Researcher: The target is a DUF4240 domain-containing protein from Pseudomonadota, possibly just one domain of it: MKENEFWGIIDRSNDQDDFEKEILEYLCTLSTNSIIQFQNEFLSVMSCAHQFRLLEANFIISSYVSDDVFYSFRAWLISKGSEKYSKALEDPETIAEWLKTDEVENIYYSKISQLAETAFLANGENADNFFESIIYPEDPRMVIKWPESKEEFRRKYPKLVSKYWNQKLINELH

The starting nanobody, numbered sequentially like the target, is: QVQLQESGGGLVQPGGSLRLSCAASGTILLILTMGWYRQAPGKERELVASIELFGETDYAESVEGRFTISRDNVKNTLYLQMNSLKPEDTAMYYCRDEYSGSWGQGTQVTVSS

Predicted structure:
């Protein structure tokens, strides 16, 4: 499966209310080899998003990052389609143009990273065969040098900081 | 999930001091707000102090002026310096990542003569 075919699947379903269900149903119609190829391309696209600027954006949006949080954030960004993904890689500030503040929690509910495994198992295969068939790309090296103040974050990402920085409710700190 | 490990608790006399530590582990780790909580037997867990990434702090009135929260963002370590300890400070002390809601296992502080 080529990258354009991968995005064809994502972009076709992206306009629907329950698009992850639509993707899953489509994947269940594919051969087990095609399901594996979809997962391999997903992981390749994930590796391309392994960038410090997106990690900084993730922190501003969510107030916390870890390896798992950043994995989930990148997976969710892929689920938003090729246009939003590509624009965010070029300029993470573009995320502020469409992500609503009340939807930030939804980032971590995305199941896009699990859909290929679910479809593979639904074809009567076992999980060991799935994981043995996956090609895990090497992530690009990322130099982590966090901004040293809120003002540095604001200078780099004025739209993201204005919209998302420290949006936790005060009563949660009590 | 971030893993949190408290240390530095113990038995101390009234008026004494303790320094609690909380080590946070992870390869990619940055947390905007961290806090210390405490729970005495039969009571609800209560916020003691919180600190934001760049040093803004907030304290419960019962500990203000006696306790100091601090953090080391290079080591991903949270501290609570507790001075002028009182028997009322006796509790299990927990650190928390305020975003993820992760808790440490706790460290016991006992203040008695």
């Amino acid at each position: 499966m080529k990258e354009n075919e991968f995005w064809g699947i994502i972009d076709r379903s992206n306009d629907q209310d329950d698009f992850e269900k639509e993707i899953l149903e489509y994947l269940c119609t594919l051969s087990t080899n095609s399901i594996i190829q979809f997962q391999n391309e997903f992981l390749s696209v994930m590796s391309c998003a392994h960038q410090f600027r997106l990690l900084e954006a993730n922190f501003i949006i969510s107030s916390y990052v870890s390896d798992d949080v950043f994995y989930s954030f990148r997976a969710w960004l892929i689920s938003k389609g090729s246009e939003k993904y590509s624009k965010a890689l070029e300029d993470p500030e573009t995320i502020a143009e469409w992500l609503k503040t009340d939807e930030v929690e939804n980032i971590y509910y995305s199941k896009i990273s699990q859909l290929a495994e679910t479809a593979f198992l639904a074809n009567g295969e076992n999980a060991d065969n799935f994981f043995e068939s996956i090609i895990y790309p090497e992530d690009p090296r990322m130099v982590i040098k966090w901004p040293e103040s809120k003002e540095e974050f604001r200078r780099k990402y004025p739209k993201l900081v204005s919209k998302y920085w420290n949006q936790k409710l005060i009563n949660e700190l009590h | 999930q971030v893993q949190l490990q408290e240390s530095g608790g113990g038995l101390v006399q009234p008026g004494g001091s303790l320094r609690l530590s909380c080590a946070a582990s992870g390869t990619i780790l940055l947390i905007l707000t961290m806090g210390w909580y405490r729970q005495a037997p039969g009571k609800e867990r209560e916020l003691v102090a919180s600190i934001e990434l760049f040093g803004e702090t907030d304290y419960a009135e019962s500990v203000e002026g006696r306790f100091t929260i601090s953090r080391d963002n290079v080591k991903n370590t949270l501290y609570l310096q507790m001075n002028s300890l009182k028997p009322e400070d006796t509790a299990m002390y927990y650190c928390r990542d305020e975003y993820s809601g992760s808790w440490g296992q706790g460290t016991q502080v006992t203040v008695s003569s």

Modeller: All structures and binding outcomes here are computed predictions, not assay measurements.

Researcher: Would you expect the nanobody mutation E98R to destabilise the complex?

Modeller: Yes, it is likely destabilised, and severely. E98, in CDR3, only grazes the target's K168, and the mutant has no reliable pose. Arginine may be repelled by that lysine, though so faint a contact is thin evidence.

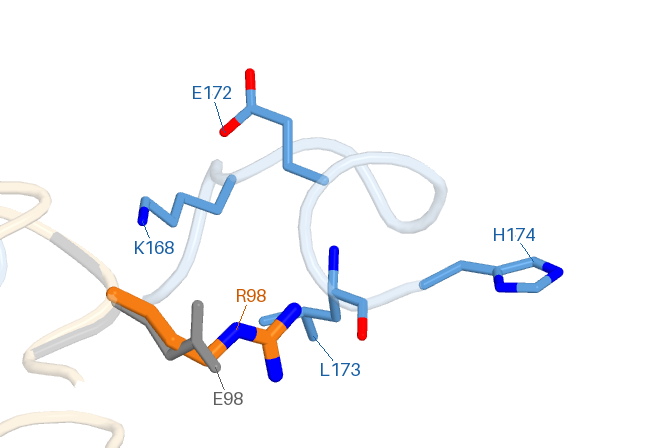
E98R laid onto the earlier pose near target K168, E172, L173 and H174, with the old side chain gray, the new one orange and target residues blue. In every panel, a dashed line is a polar contact in that particular model; the text follows the consensus of the predictions, so the two can differ.

Researcher: Say what L29S does to the interaction.

Modeller: It tightens the predicted interaction and becomes the baseline. This CDR1 leucine only brushes target Y64, V65 and W146, and serine just skims V65 and S66. Meanwhile the binder's I28 gains packing against F70 and I144, while its I31 loses Y64. Shedding an underused hydrophobic side chain may let the loop settle better.

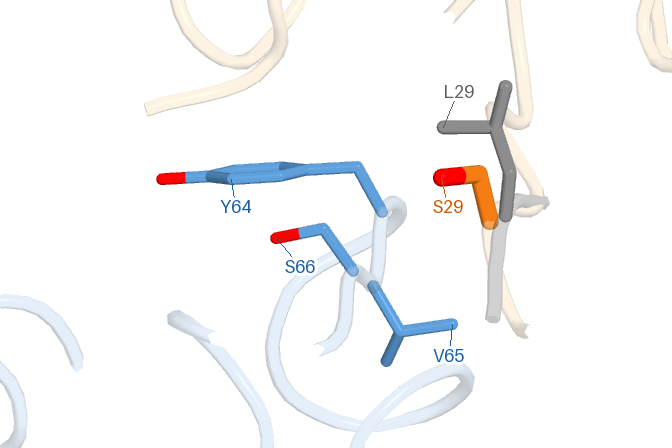
L29S beside target Y64, V65 and S66.

Researcher: Could L32Y cost the binder some of its grip?

Modeller: Yes, the predicted grip loosens. L32, in CDR1, rests against target F59, S63, W165 and N166, with a backbone hydrogen bond to S63. Tyrosine keeps all that and adds a hydrogen bond to N166, so the contacts don't explain the loss.

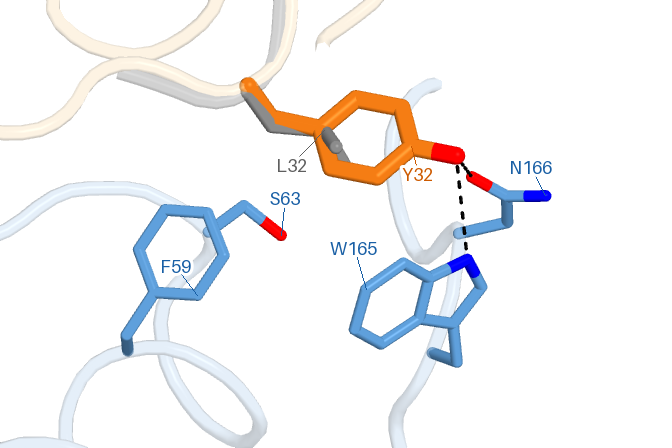
L32Y among target F59, S63, W165 and N166.

Researcher: Which direction does binding move with E52K?

Modeller: Sharply downward, in the prediction. In the baseline, E52 of CDR2 hardly reaches the target's N166, and with lysine no dependable pose emerges. The charge reversal may matter more than that light contact.

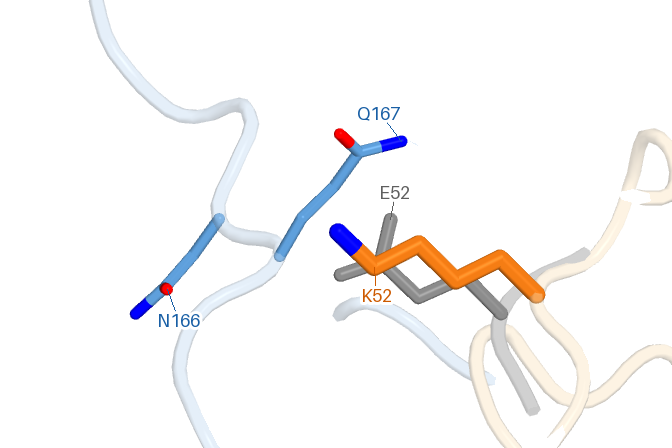
E52K near target N166 and Q167.

Researcher: Would you expect F54L to destabilise the complex?

Modeller: Yes, it is likely much less stable, with no trustworthy pose. The F54 ring, in CDR2, lies against target E148, S149, K150, F153 and W165. Leucine is hydrophobic too, but presumably lacks the broad, flat face that suits those aromatic neighbours.

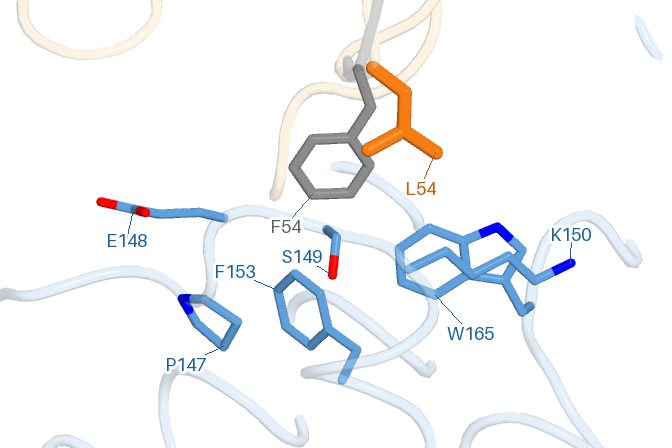
F54L laid onto the earlier pose, by target E148, S149, K150, F153 and W165.

Researcher: Say what T27Y does to the interaction.

Modeller: Nothing notable; the predicted interaction holds. T27, in CDR1, sits at the fringe of target D67 and I144. Tyrosine packs against I144 and hydrogen-bonds to the M142 backbone, but for no clear gain, so threonine stays.

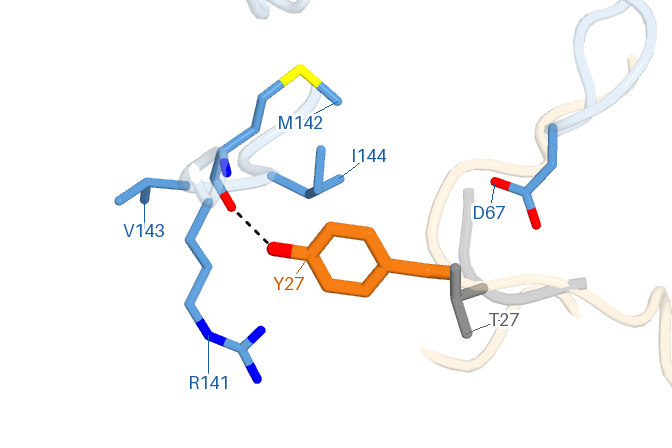
T27Y near target D67, M142 and I144.

Researcher: Could F54H cost the binder some grip?

Modeller: Yes, the modelled grip loosens greatly, and the pose becomes uncertain. Histidine offers a ring to the target's F153 and W165, but a smaller, more polar one. Together with leucine, this suggests the site needs both aromatic shape and hydrophobic bulk.

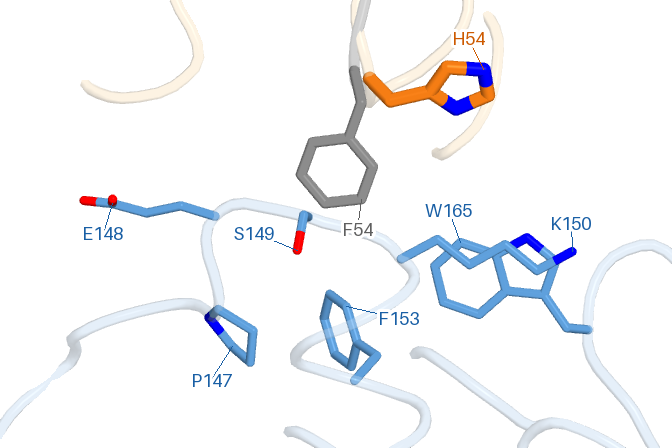
F54H laid onto the earlier pose, by target E148, S149, K150, F153 and W165.

Researcher: Which direction does binding move with T27H?

Modeller: Nowhere; predicted binding stays flat, and the baseline stands. Like threonine, histidine only brushes target D67 and I144. This peripheral position seems tolerant.

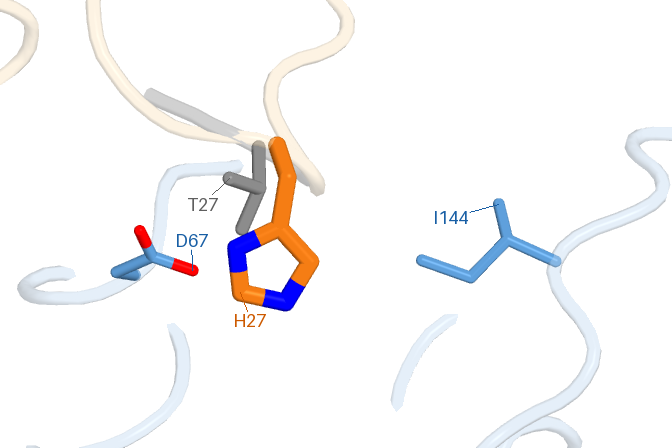
T27H beside target D67 and I144.

Researcher: Would you expect E52R to destabilise the complex?

Modeller: Yes, it is likely strongly destabilised. Where glutamate grazes target N166, arginine packs against Q167 and L169 and hydrogen-bonds to the Q167 backbone, while the binder's Y99 loses its packing on K168. Since lysine also fares badly, a long, positive side chain seems unwelcome here, whatever contacts it adds.

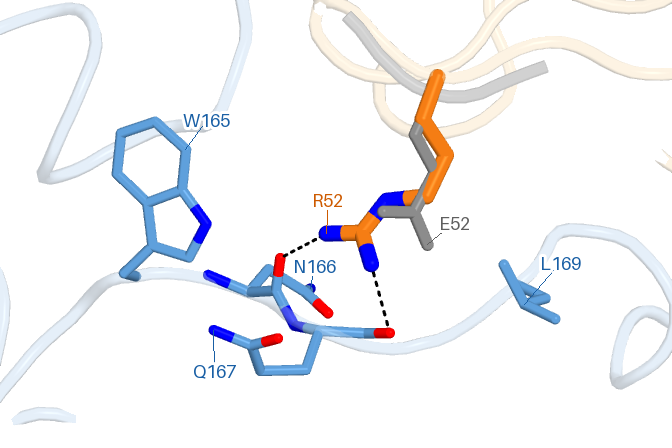
E52R near target N166, Q167 and L169.

Researcher: Say what E98N does to the interaction.

Modeller: It loosens the predicted interaction. In this baseline, E98 just touches the target's N171, and asparagine holds no consistent contact. So small a change in contacts hardly explains the drop.

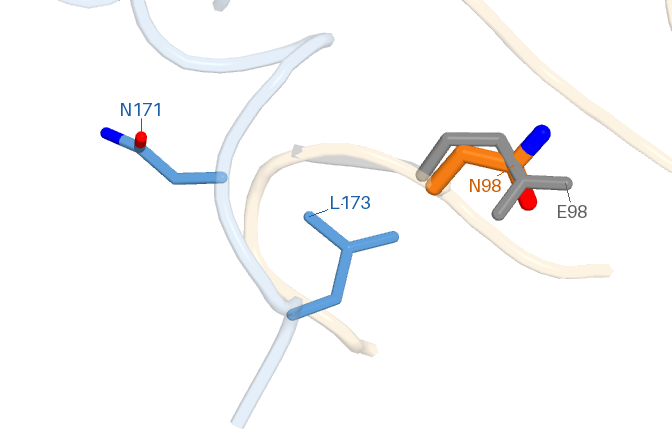
E98N near target N171 and L173.

Researcher: Could L30G cost the binder some grip?

Modeller: Yes, the predicted grip loosens drastically, leaving no credible pose. L30, in CDR1, nestles against target F59 and W146 while its backbone hydrogen-bonds with that of V65. Glycine removes the hydrophobic side chain and probably makes that backbone pairing harder to hold.

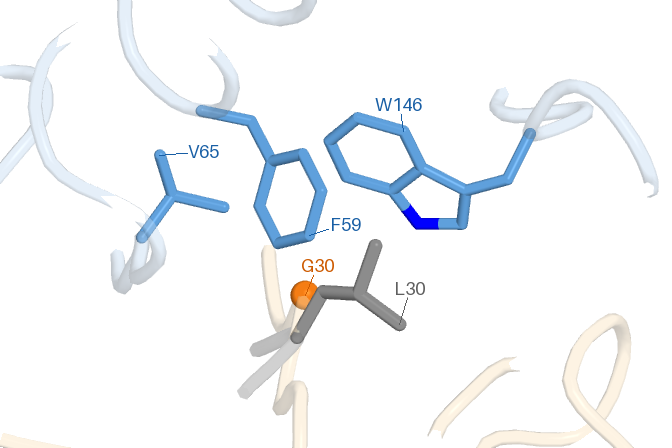
L30G by target F59, V65 and W146.

Researcher: Which direction does binding move with I28L?

Modeller: Upward, as predicted, and this mutant is the new baseline. In CDR1, isoleucine packs against target L55, S66, D67, F70 and I144. Leucine keeps L55, D67 and I144, gives up the others, and makes a backbone hydrogen bond to D67. Moving the side chain's branch away from the backbone may ease that bond.

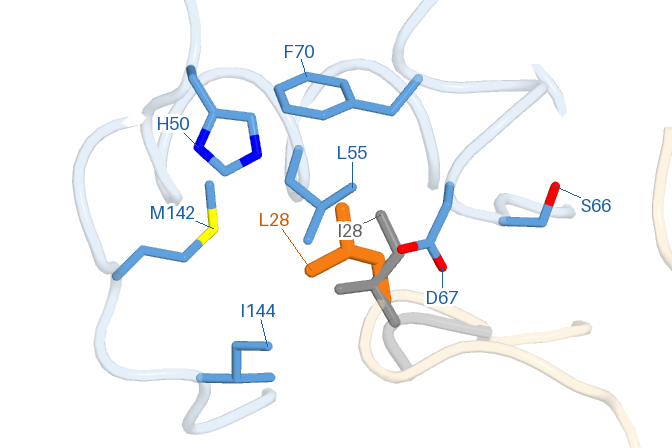
I28L among target L55, S66, D67, F70 and I144.

Researcher: Would you expect D97V to destabilise the complex?

Modeller: Yes, it is likely destabilised. D97, in CDR3, barely meets the target's Y64. Valine packs against it, but the pose shifts: the binder's L28 gains M142, while its Y99 loses S63 and its S100 loses Y64. The local gain seems to cost the rest of CDR3 its seating.

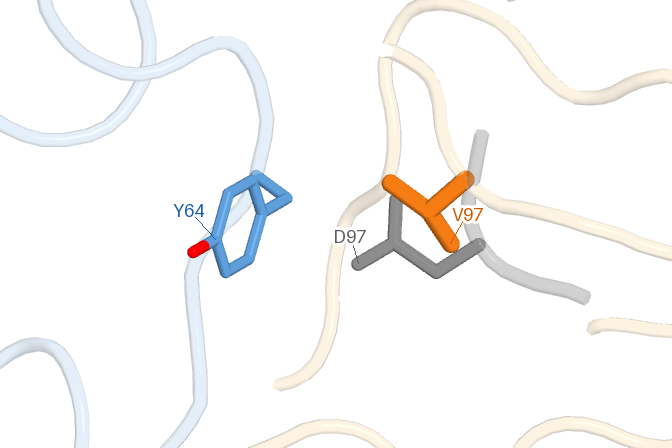
D97V beside target Y64.

Researcher: Say what E98Y does to the interaction.

Modeller: Nothing notable; the modelled interaction holds, and glutamate stays. E98 now only skims the target's L173, and tyrosine finds no lasting partner.

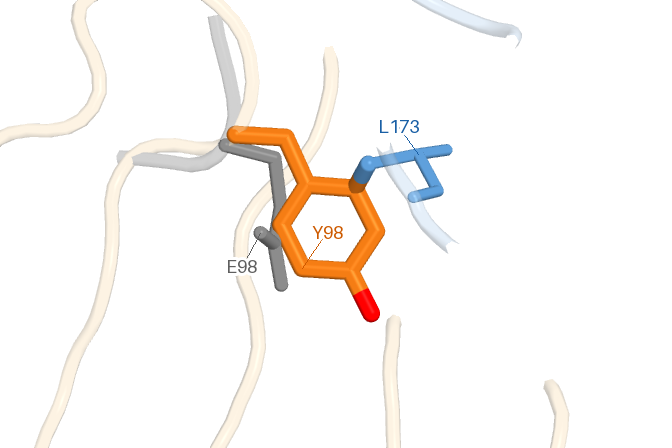
E98Y near target L173.

Researcher: Could L28K cost the binder some grip?

Modeller: No, the predicted grip tightens, making this the baseline. Lysine keeps leucine's packing on target L55, D67 and I144 and the backbone bond to D67. It adds packing against H50, F70 and M142, a hydrogen bond to H50 and a salt bridge with D67. Its long carbon stem apparently suits the hydrophobic residues while its charged tip reaches polar partners.

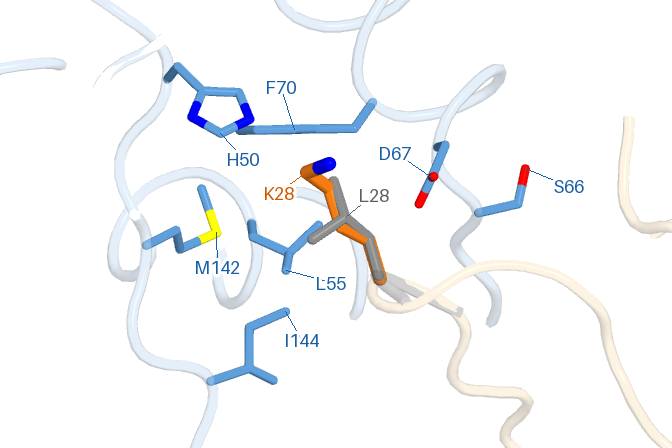
L28K among target H50, L55, D67, F70, M142 and I144.

Researcher: Which direction does binding move with E98Y, now that K28 is in place?

Modeller: Steeply downward, by prediction. E98 still only grazes target L173, yet the mutant has no convincing pose. The contacts don't say why, but a mutation that is neutral on one baseline need not be on another.

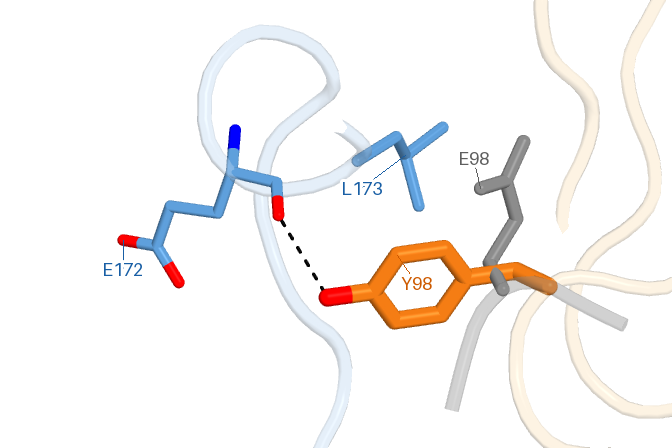
E98Y near target E172 and L173.

Researcher: Which design is best overall?

Modeller: The one carrying I28K+L29S, with a confidently modelled interface and far better predicted binding than the start: QVQLQESGGGLVQPGGSLRLSCAASGTKSLILTMGWYRQAPGKERELVASIELFGETDYAESVEGRFTISRDNVKNTLYLQMNSLKPEDTAMYYCRDEYSGSWGQGTQVTVSS

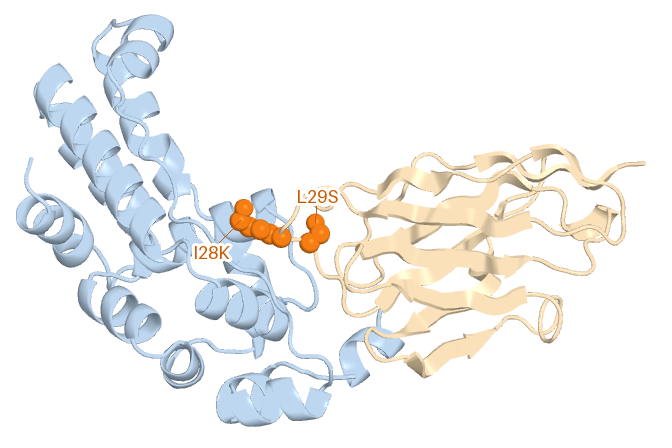
The final complex, with the target pale blue, the binder pale orange and the side chains that differ from the start as orange spheres.

Researcher: What does this target want from a binder?

Modeller: The predictions favor a CDR1 that pairs its backbone with target S63 and V65, with leucines at binder positions 30 and 32 against target F59 and the nearby tryptophans. They favor lysine at 28, combining hydrophobic packing with a salt bridge to target D67, and serine over leucine at 29. In CDR2, they favor phenylalanine at 54 against target F153 and W165. The binder's V2, Y99 and S100 cover target Y64, and its L53 meets F59, though these positions are untested.

Binder position 27 tolerates tyrosine or histidine without benefit. The predictions argue against glycine at 30, tyrosine at 32, leucine or histidine at 54, positive charge at 52 and valine at 97. They also favor keeping E52, D97 and E98, even though these acidic binder residues make so little contact with the target.